# Nanobody substitutions at the interface with a phage tail protein

The target was a phage tail protein.

Target sequence: MAKTCTTSEGDLLDTLCQHYYGHLTGTVEAVLDANQGLANEAQPFRAGVRILLPELPMTASETLQLWD

Starting nanobody sequence: EVQLVESGGGLVQAGGSLRLSCAASGFTFSDYQTYWYRQAPGKQRVVVASINIFGNTDYSNSVKGRFTISRDNAKNTVYLQMNSLKPEDTAVYYCARDDLEGGSIYHHWGQGTQVTVSS

A model of the two together, with the target as the first chain:
Amino acid sequence: MAKTCTTSEGDLLDTLCQHYYGHLTGTVEAVLDANQGLANEAQPFRAGVRILLPELPMTASETLQLWD
Amino acid sequence: EVQLVESGGGLVQAGGSLRLSCAASGFTFSDYQTYWYRQAPGKQRVVVASINIFGNTDYSNSVKGRFTISRDNAKNTVYLQMNSLKPEDTAVYYCARDDLEGGSIYHHWGQGTQVTVSS
């Protein structure tokens, strides 16, 4: 299920992705793809930017999990 | 007020199991990247497991295959199931949440719970 966040003054997209997803592999790209026009927003962000946080597909996680 | 309260620590024989709990108040765990850290005597605090807002998990190499992080959203609680415990797992275990402020990530920590694994 997708989630949303609202930026605070000074937020950076990569730090937001690290904060919510715990990594940066494909996360910034996925968020940009899910949010029309976000790539055009100046960074650091102003407060109040709404960002949709898509749930990332499990890219082969069942076949690549180190713990299964 | 944001609070994280760890529990479930104790003394256990090598090869045994413990389940740690981290109860949250003042926030909802499913909205945050959450970690278990540990600090062995005389050592720096290091991450052992994480769970993100979507429930994806990651583990340090030293605990992979033995520890499992999980989240119960209905109870607003994060768990660390620790199996096949070894004396080197002896540490204070901390639950932590990321905070994001001005483009920087900080941690909000619990008080810690002691785990002692005897040989």
């Amino acid at each position: 299920m997708a989630k949303t966040c609202t930026t605070s003054e000074g937020d950076l997209l990569d730090t937001l992705c690290q904060h919510y997803y715990g990594h940066l592999t494909g996360t910034v790209e996925a968020v940009l793809d899910a949010n029309q026009g976000l790539a055009n927003e100046a960074q650091p962000f102003r407060a109040g930017v709404r960002i949709l946080l898509p749930e990332l597909p499990m890219t082969a996680s069942e076949t690549l999990q180190l713990w299964d | 007020e944001v609070q994280l309260v760890e529990s479930g620590g104790g003394l256990v024989q090598a090869g045994g199991s413990l389940r740690l709990s981290c109860a949250a108040s003042g926030f909802t765990f499913s909205d945050y990247q959450t970690y278990w850290y540990r600090q062995a005597p005389g050592k720096q605090r290091v991450v052992v497991a994480s769970i993100n807002i979507f429930g994806n998990t990651d583990y340090s190499n030293s605990v992979k295959g033995r520890f499992t992080i999980s989240r119960d959203n209905a109870k607003n609680t994060v768990y660390l199931q620790m199996n096949s415990l070894k004396p080197e797992d002896t540490a204070v275990y901390y639950c932590a949440r990321d905070d994001l402020e001005g483009g920087s990530i900080y941690h909000h920590w619990g008080q810690g719970t002691q785990v002692t694994v005897s040989s």

All structures and binding outcomes were computed predictions, and none was tested experimentally.

## Binder loops and the surface around target H19

Once D to S at position 98 was introduced in CDR3, the predicted interaction strengthened greatly. Binder D98 had only grazed target Q18 and H19, whereas S98 hydrogen-bonded to H19. A small, neutral hydroxyl probably suited this helix better than a carboxylate. This candidate became the baseline.

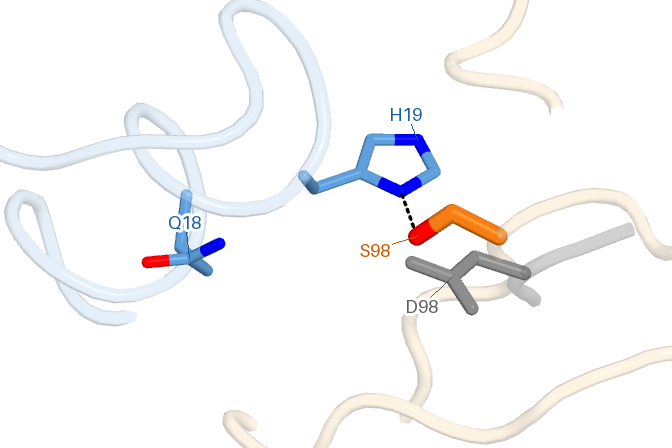
D to S at position 98 beside target Q18 and H19, with the old side chain gray, the new one orange and target residues blue. These views use one predicted model apiece and draw its polar contacts as dashes; only those that persist from model to model count as bonds in the text.

With Y to F at position 59 in CDR2, the modelled hold on the target was essentially unchanged. Binder Y59 had marginal contact with target L66, as did F59 with target L64, suggesting that the hydroxyl contributed little. Tyrosine was retained.

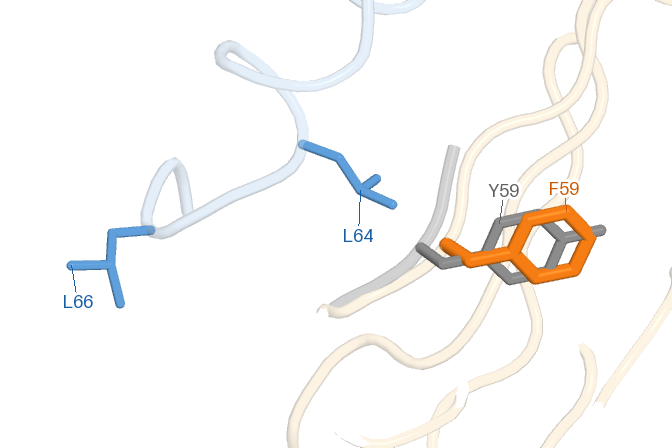
Y to F at position 59, with target L64 and L66.

Per the model, S to F at position 50 in CDR2 sharply lowered affinity. Serine had skimmed target L66. The ring rested against target G22, but binder S30 and I53 lost their backbone hydrogen bonds to target K3. The added bulk may have displaced the binder in this setting, and the candidate was dropped.

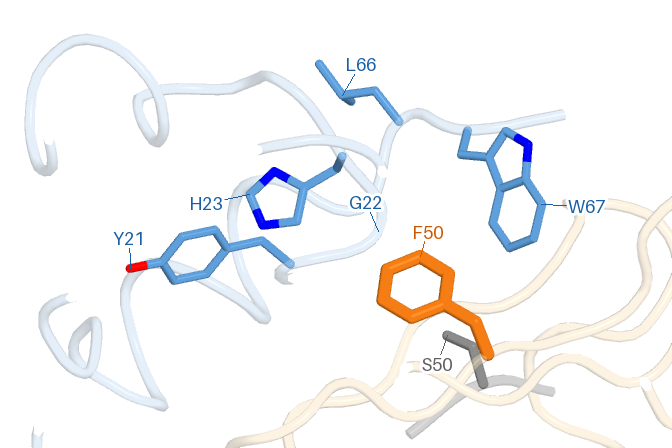
S to F at position 50, with target G22, L66 and neighboring residues.

Owing to Q to L at position 33 in CDR1, the predicted complex strengthened. Glutamine had lain against target G22 and hydrogen-bonded to its backbone. Leucine gave up that bond but contacted both target H19 and G22, so nonpolar packing appeared more valuable here. The substitution was carried forward.

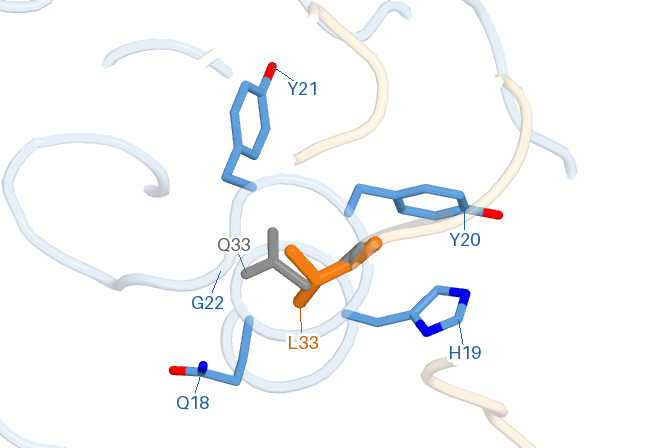
Q to L at position 33, with target Q18 through G22.

Benchmarked against the baseline, the candidate with G to R at position 102 ranked about equally for predicted binding. Both residues at this CDR3 position only brushed target E9, G10 and D11, and the positive charge found no steady partner among the acids. Glycine stayed.

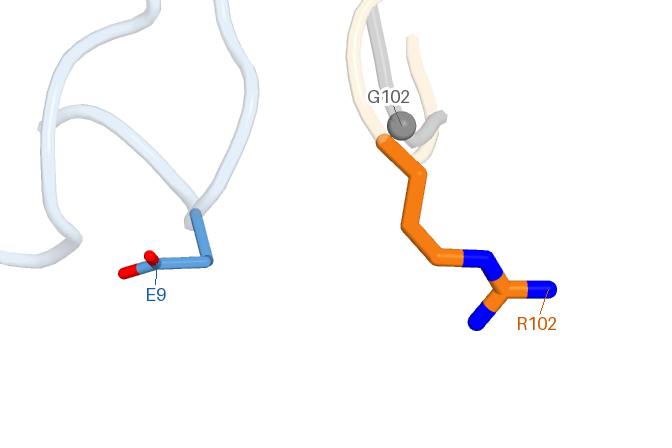
G to R at position 102, with target E9.

## The patch near target Y21 and the CDR3 contacts

The binder bearing F to L at position 29, S to F at position 50 and F to W at position 54 was predicted to bind better than the baseline. Position 29 in CDR1 had no consistent target contact before or after. Binder F50 lay against target G22 and M58, where serine had made no lasting contact.

In CDR2, W54 kept the contacts of F54 with target K3, Y21, L53, P54 and E55, exchanged target A2 for Y20, and hydrogen-bonded to the backbone of target M1. Binder G103 gained a backbone bond to target T15, while binder S30 lost its bond to target K3 and binder L33 left target H19 and G22. All three substitutions were kept, although this candidate could not separate their contributions.

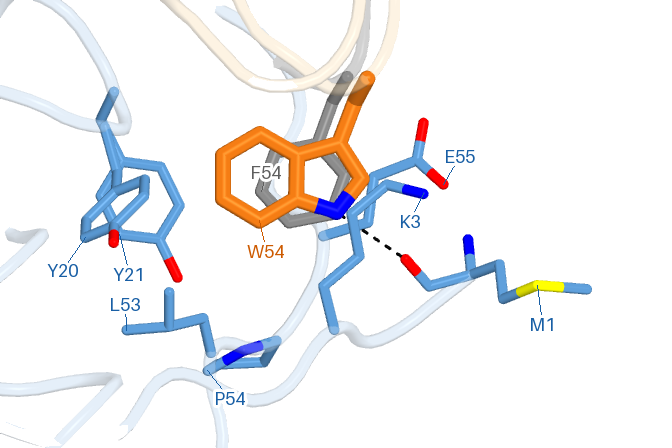
F to W at position 54, with target M1, K3, Y20, Y21 and L53 through E55.

Once I to L at position 105 was introduced in CDR3, the predicted interaction persisted much as before. Both isomers sat against target T15, Q18 and H19, which probably explained the tolerance, although binder G103 lost its bond to target T15. Isoleucine was retained.

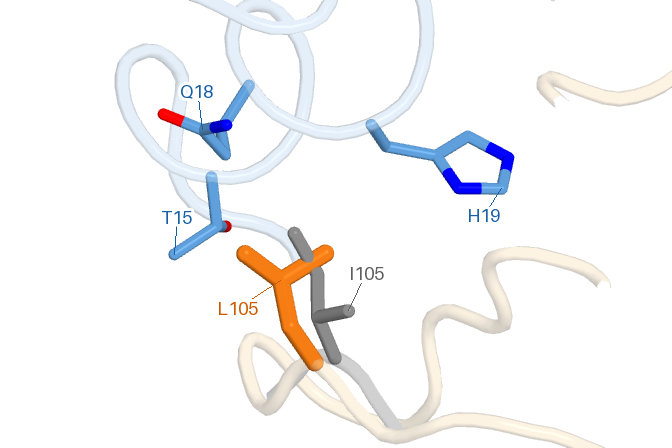
I to L at position 105, with target T15, Q18 and H19.

With D to W at position 31, W to V at position 54 and G to R at position 103, the modelled hold loosened drastically. In the baseline, binder D31 had grazed target Y20, binder W54 had covered the patch around target Y21, and the backbone of binder G103 had bonded to target G10 and T15. The candidate could not be placed reliably on the target, so its contacts were unknown and no single substitution could be blamed. None was kept.

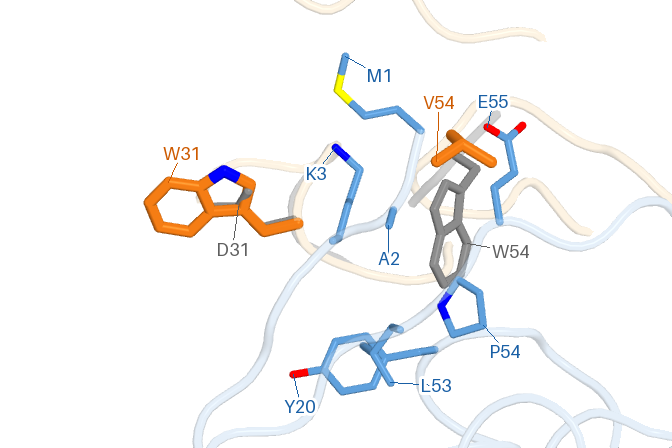
W to V at position 54 and D to W at position 31, overlaid on the earlier design's pose, with target residues including K3, Y20 and L53.

N to D at position 52 in CDR2 probably lowered affinity, according to the model. Asparagine had rested on target Y21 and hydrogen-bonded to its backbone, whereas aspartate scarcely reached target Y20. A likely cause was the loss of the amide, which can donate a hydrogen bond where a carboxylate cannot. Binder W54 also lost contact with target Y20, and new contacts elsewhere with target E55 and L64 did not compensate. Asparagine stayed.

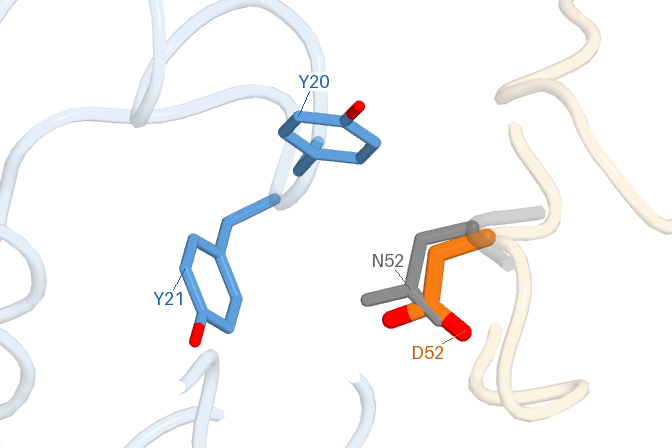
N to D at position 52, with target Y20 and Y21.

Owing to G to L at position 103, the predicted complex weakened greatly. Leucine met target L12, but the backbone hydrogen bonds that glycine had made to target G10 and T15 disappeared. Glycine may have allowed a close approach or loop shape that a bulky residue could not. Added packing of binder V47, F50 and D58 against target L64 did not offset the loss, and the baseline stood.

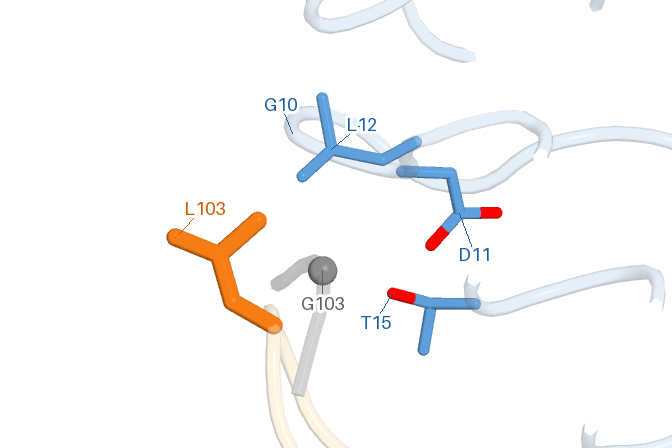
G to L at position 103, with target G10, D11, L12 and T15.

## The surface around target W67 and the adjoining CDR2

Benchmarked against the baseline, the candidate with Y to L at position 35 in CDR1 ranked higher for predicted binding. Tyrosine had only skimmed target Q18, whereas leucine packed against target W67. Binder L33 also reached that tryptophan, framework Y37 hydrogen-bonded to its backbone, and framework V47 met target L64. The smaller side chain plausibly made room for the target's C-terminal segment. Although binder W54 lost target P54 and binder I105 lost target T15, this became the new baseline.

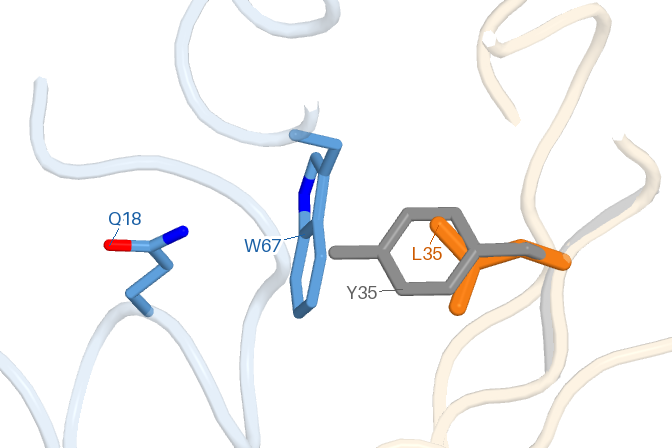
Y to L at position 35, with target Q18 and W67.

The binder bearing L to V at position 33 was predicted to bind less well than the baseline. Valine preserved leucine's contact with target W67 and added target Y20, and other binder residues gained packing too. The contacts therefore did not explain the decline. Leucine was retained.

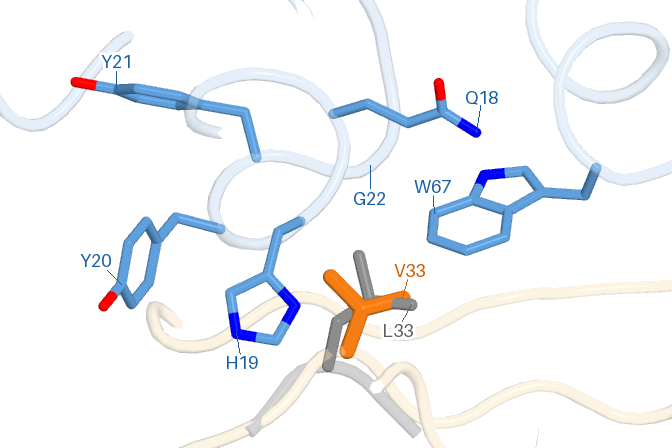
L to V at position 33, with target Q18 through G22 and W67.

Once I to G at position 105 was introduced, the predicted interaction weakened severely. Isoleucine had bridged target Q18, H19 and W67, while glycine only brushed target T15. The hydrogen bonds from binder Y37 and V47 to target W67 and D68, respectively, also vanished. The side chain had probably helped seat the target's C-terminal segment, and the candidate was dropped.

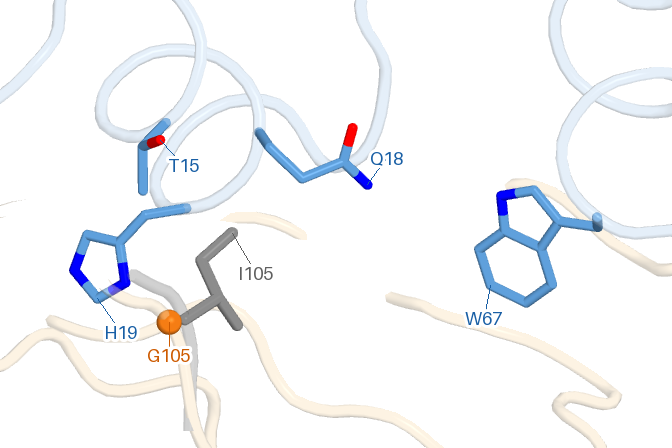
I to G at position 105, with target T15, Q18, H19 and W67.

With I to Y at position 105, the modelled hold loosened greatly. Tyrosine still contacted target Q18 and H19 but no longer W67. Binder L33 and L35 lost that tryptophan too, and binder V47 lost its bond to target D68. Despite new contacts elsewhere with target H19 and G22, the larger ring appeared to crowd out target W67. Isoleucine stayed.

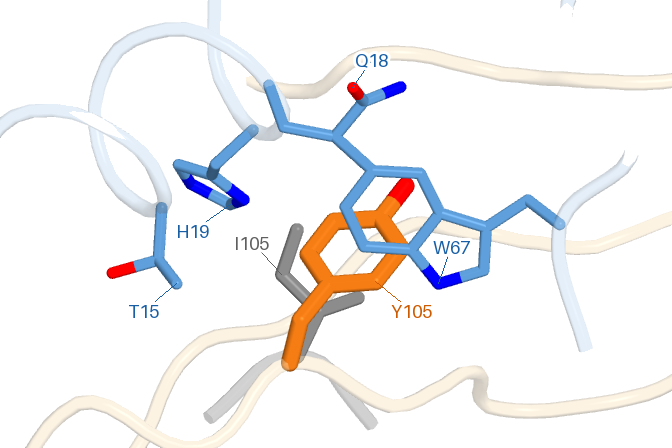
I to Y at position 105, with target T15, Q18, H19 and W67.

Per the model, F to S at position 50 probably lowered affinity. The ring had spanned target G22, M58, L64 and W67, whereas serine made no stable contact. Hydrogen bonds from other binder residues to target T63, W67 and D68 were lost as well, and phenylalanine was kept. Because the same ring had been strongly unfavorable earlier, its value seemed to depend on surroundings that let it reach these hydrophobic partners.

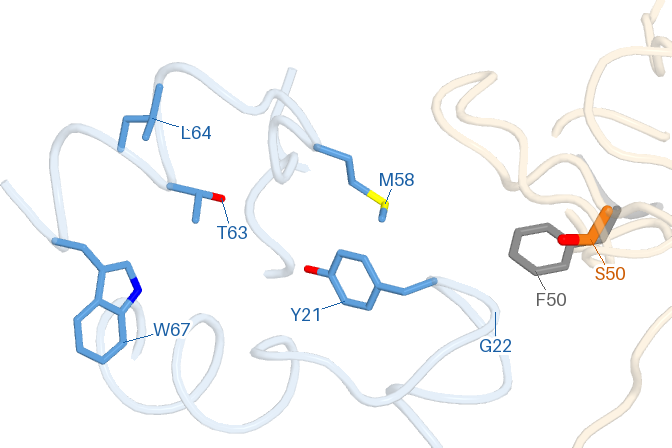
F to S at position 50, with target residues including G22, M58, L64 and W67.

After W to F at position 54, the predicted complex stayed about as strong as before. Phenylalanine lost the bond to target M1 and contact with Y20, but gained target A2 and P54 and kept the remaining partners. Binder I53 also gained a backbone bond to target Y20. Either ring apparently sufficed, suggesting that tryptophan alone had not driven the earlier combined gain. The baseline kept W54.

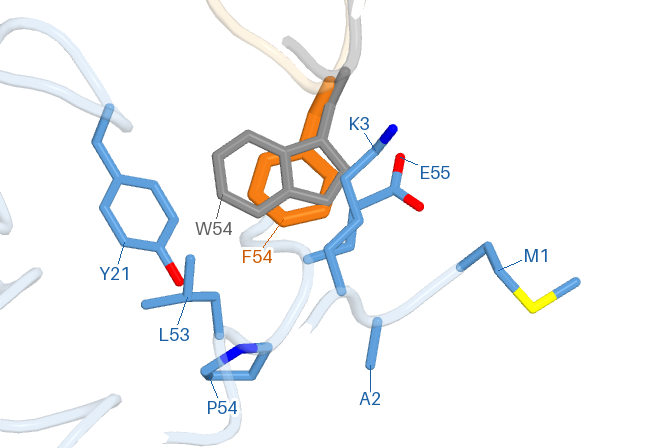
W to F at position 54, with target M1 through K3, Y21 and L53 through E55.

## The complete interface

The best design carried F to L at position 29, Q to L at 33, Y to L at 35, S to F at 50, F to W at 54 and D to S at 98. Its predicted binding was far better than that of the starting nanobody, and its interface was modelled with confidence.

Final sequence: EVQLVESGGGLVQAGGSLRLSCAASGFTLSDYLTLWYRQAPGKQRVVVAFINIWGNTDYSNSVKGRFTISRDNAKNTVYLQMNSLKPEDTAVYYCARSDLEGGSIYHHWGQGTQVTVSS

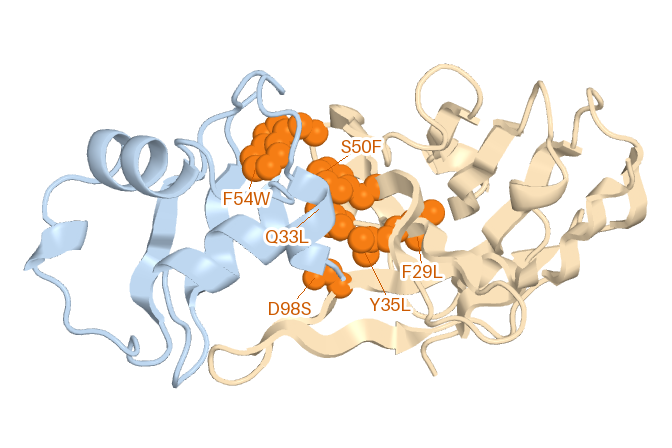
The final complex, with the target pale blue, the binder pale orange and side chains that differ from the start as orange spheres.

The predictions favored a fitted hydrophobic surface around target W67, formed by leucines at binder positions 33 and 35, a medium-sized aliphatic residue at 105 and, in that setting, phenylalanine at 50. Binder Y37 and V47 added hydrogen bonds to the target's C-terminal end. Near target H19 and Y21, the favored binder had a small hydroxyl at 98, an amide at 52 and an aromatic ring at 54, while glycine at 103 supplied backbone bonds to target G10 and T15.

The substitutions tried at binder positions 59 and 102 offered no predicted benefit. The predictions argued against aspartate at 52 or 98, valine at 33, tyrosine at 35, a bulky residue at 103, and either glycine or tyrosine at 105.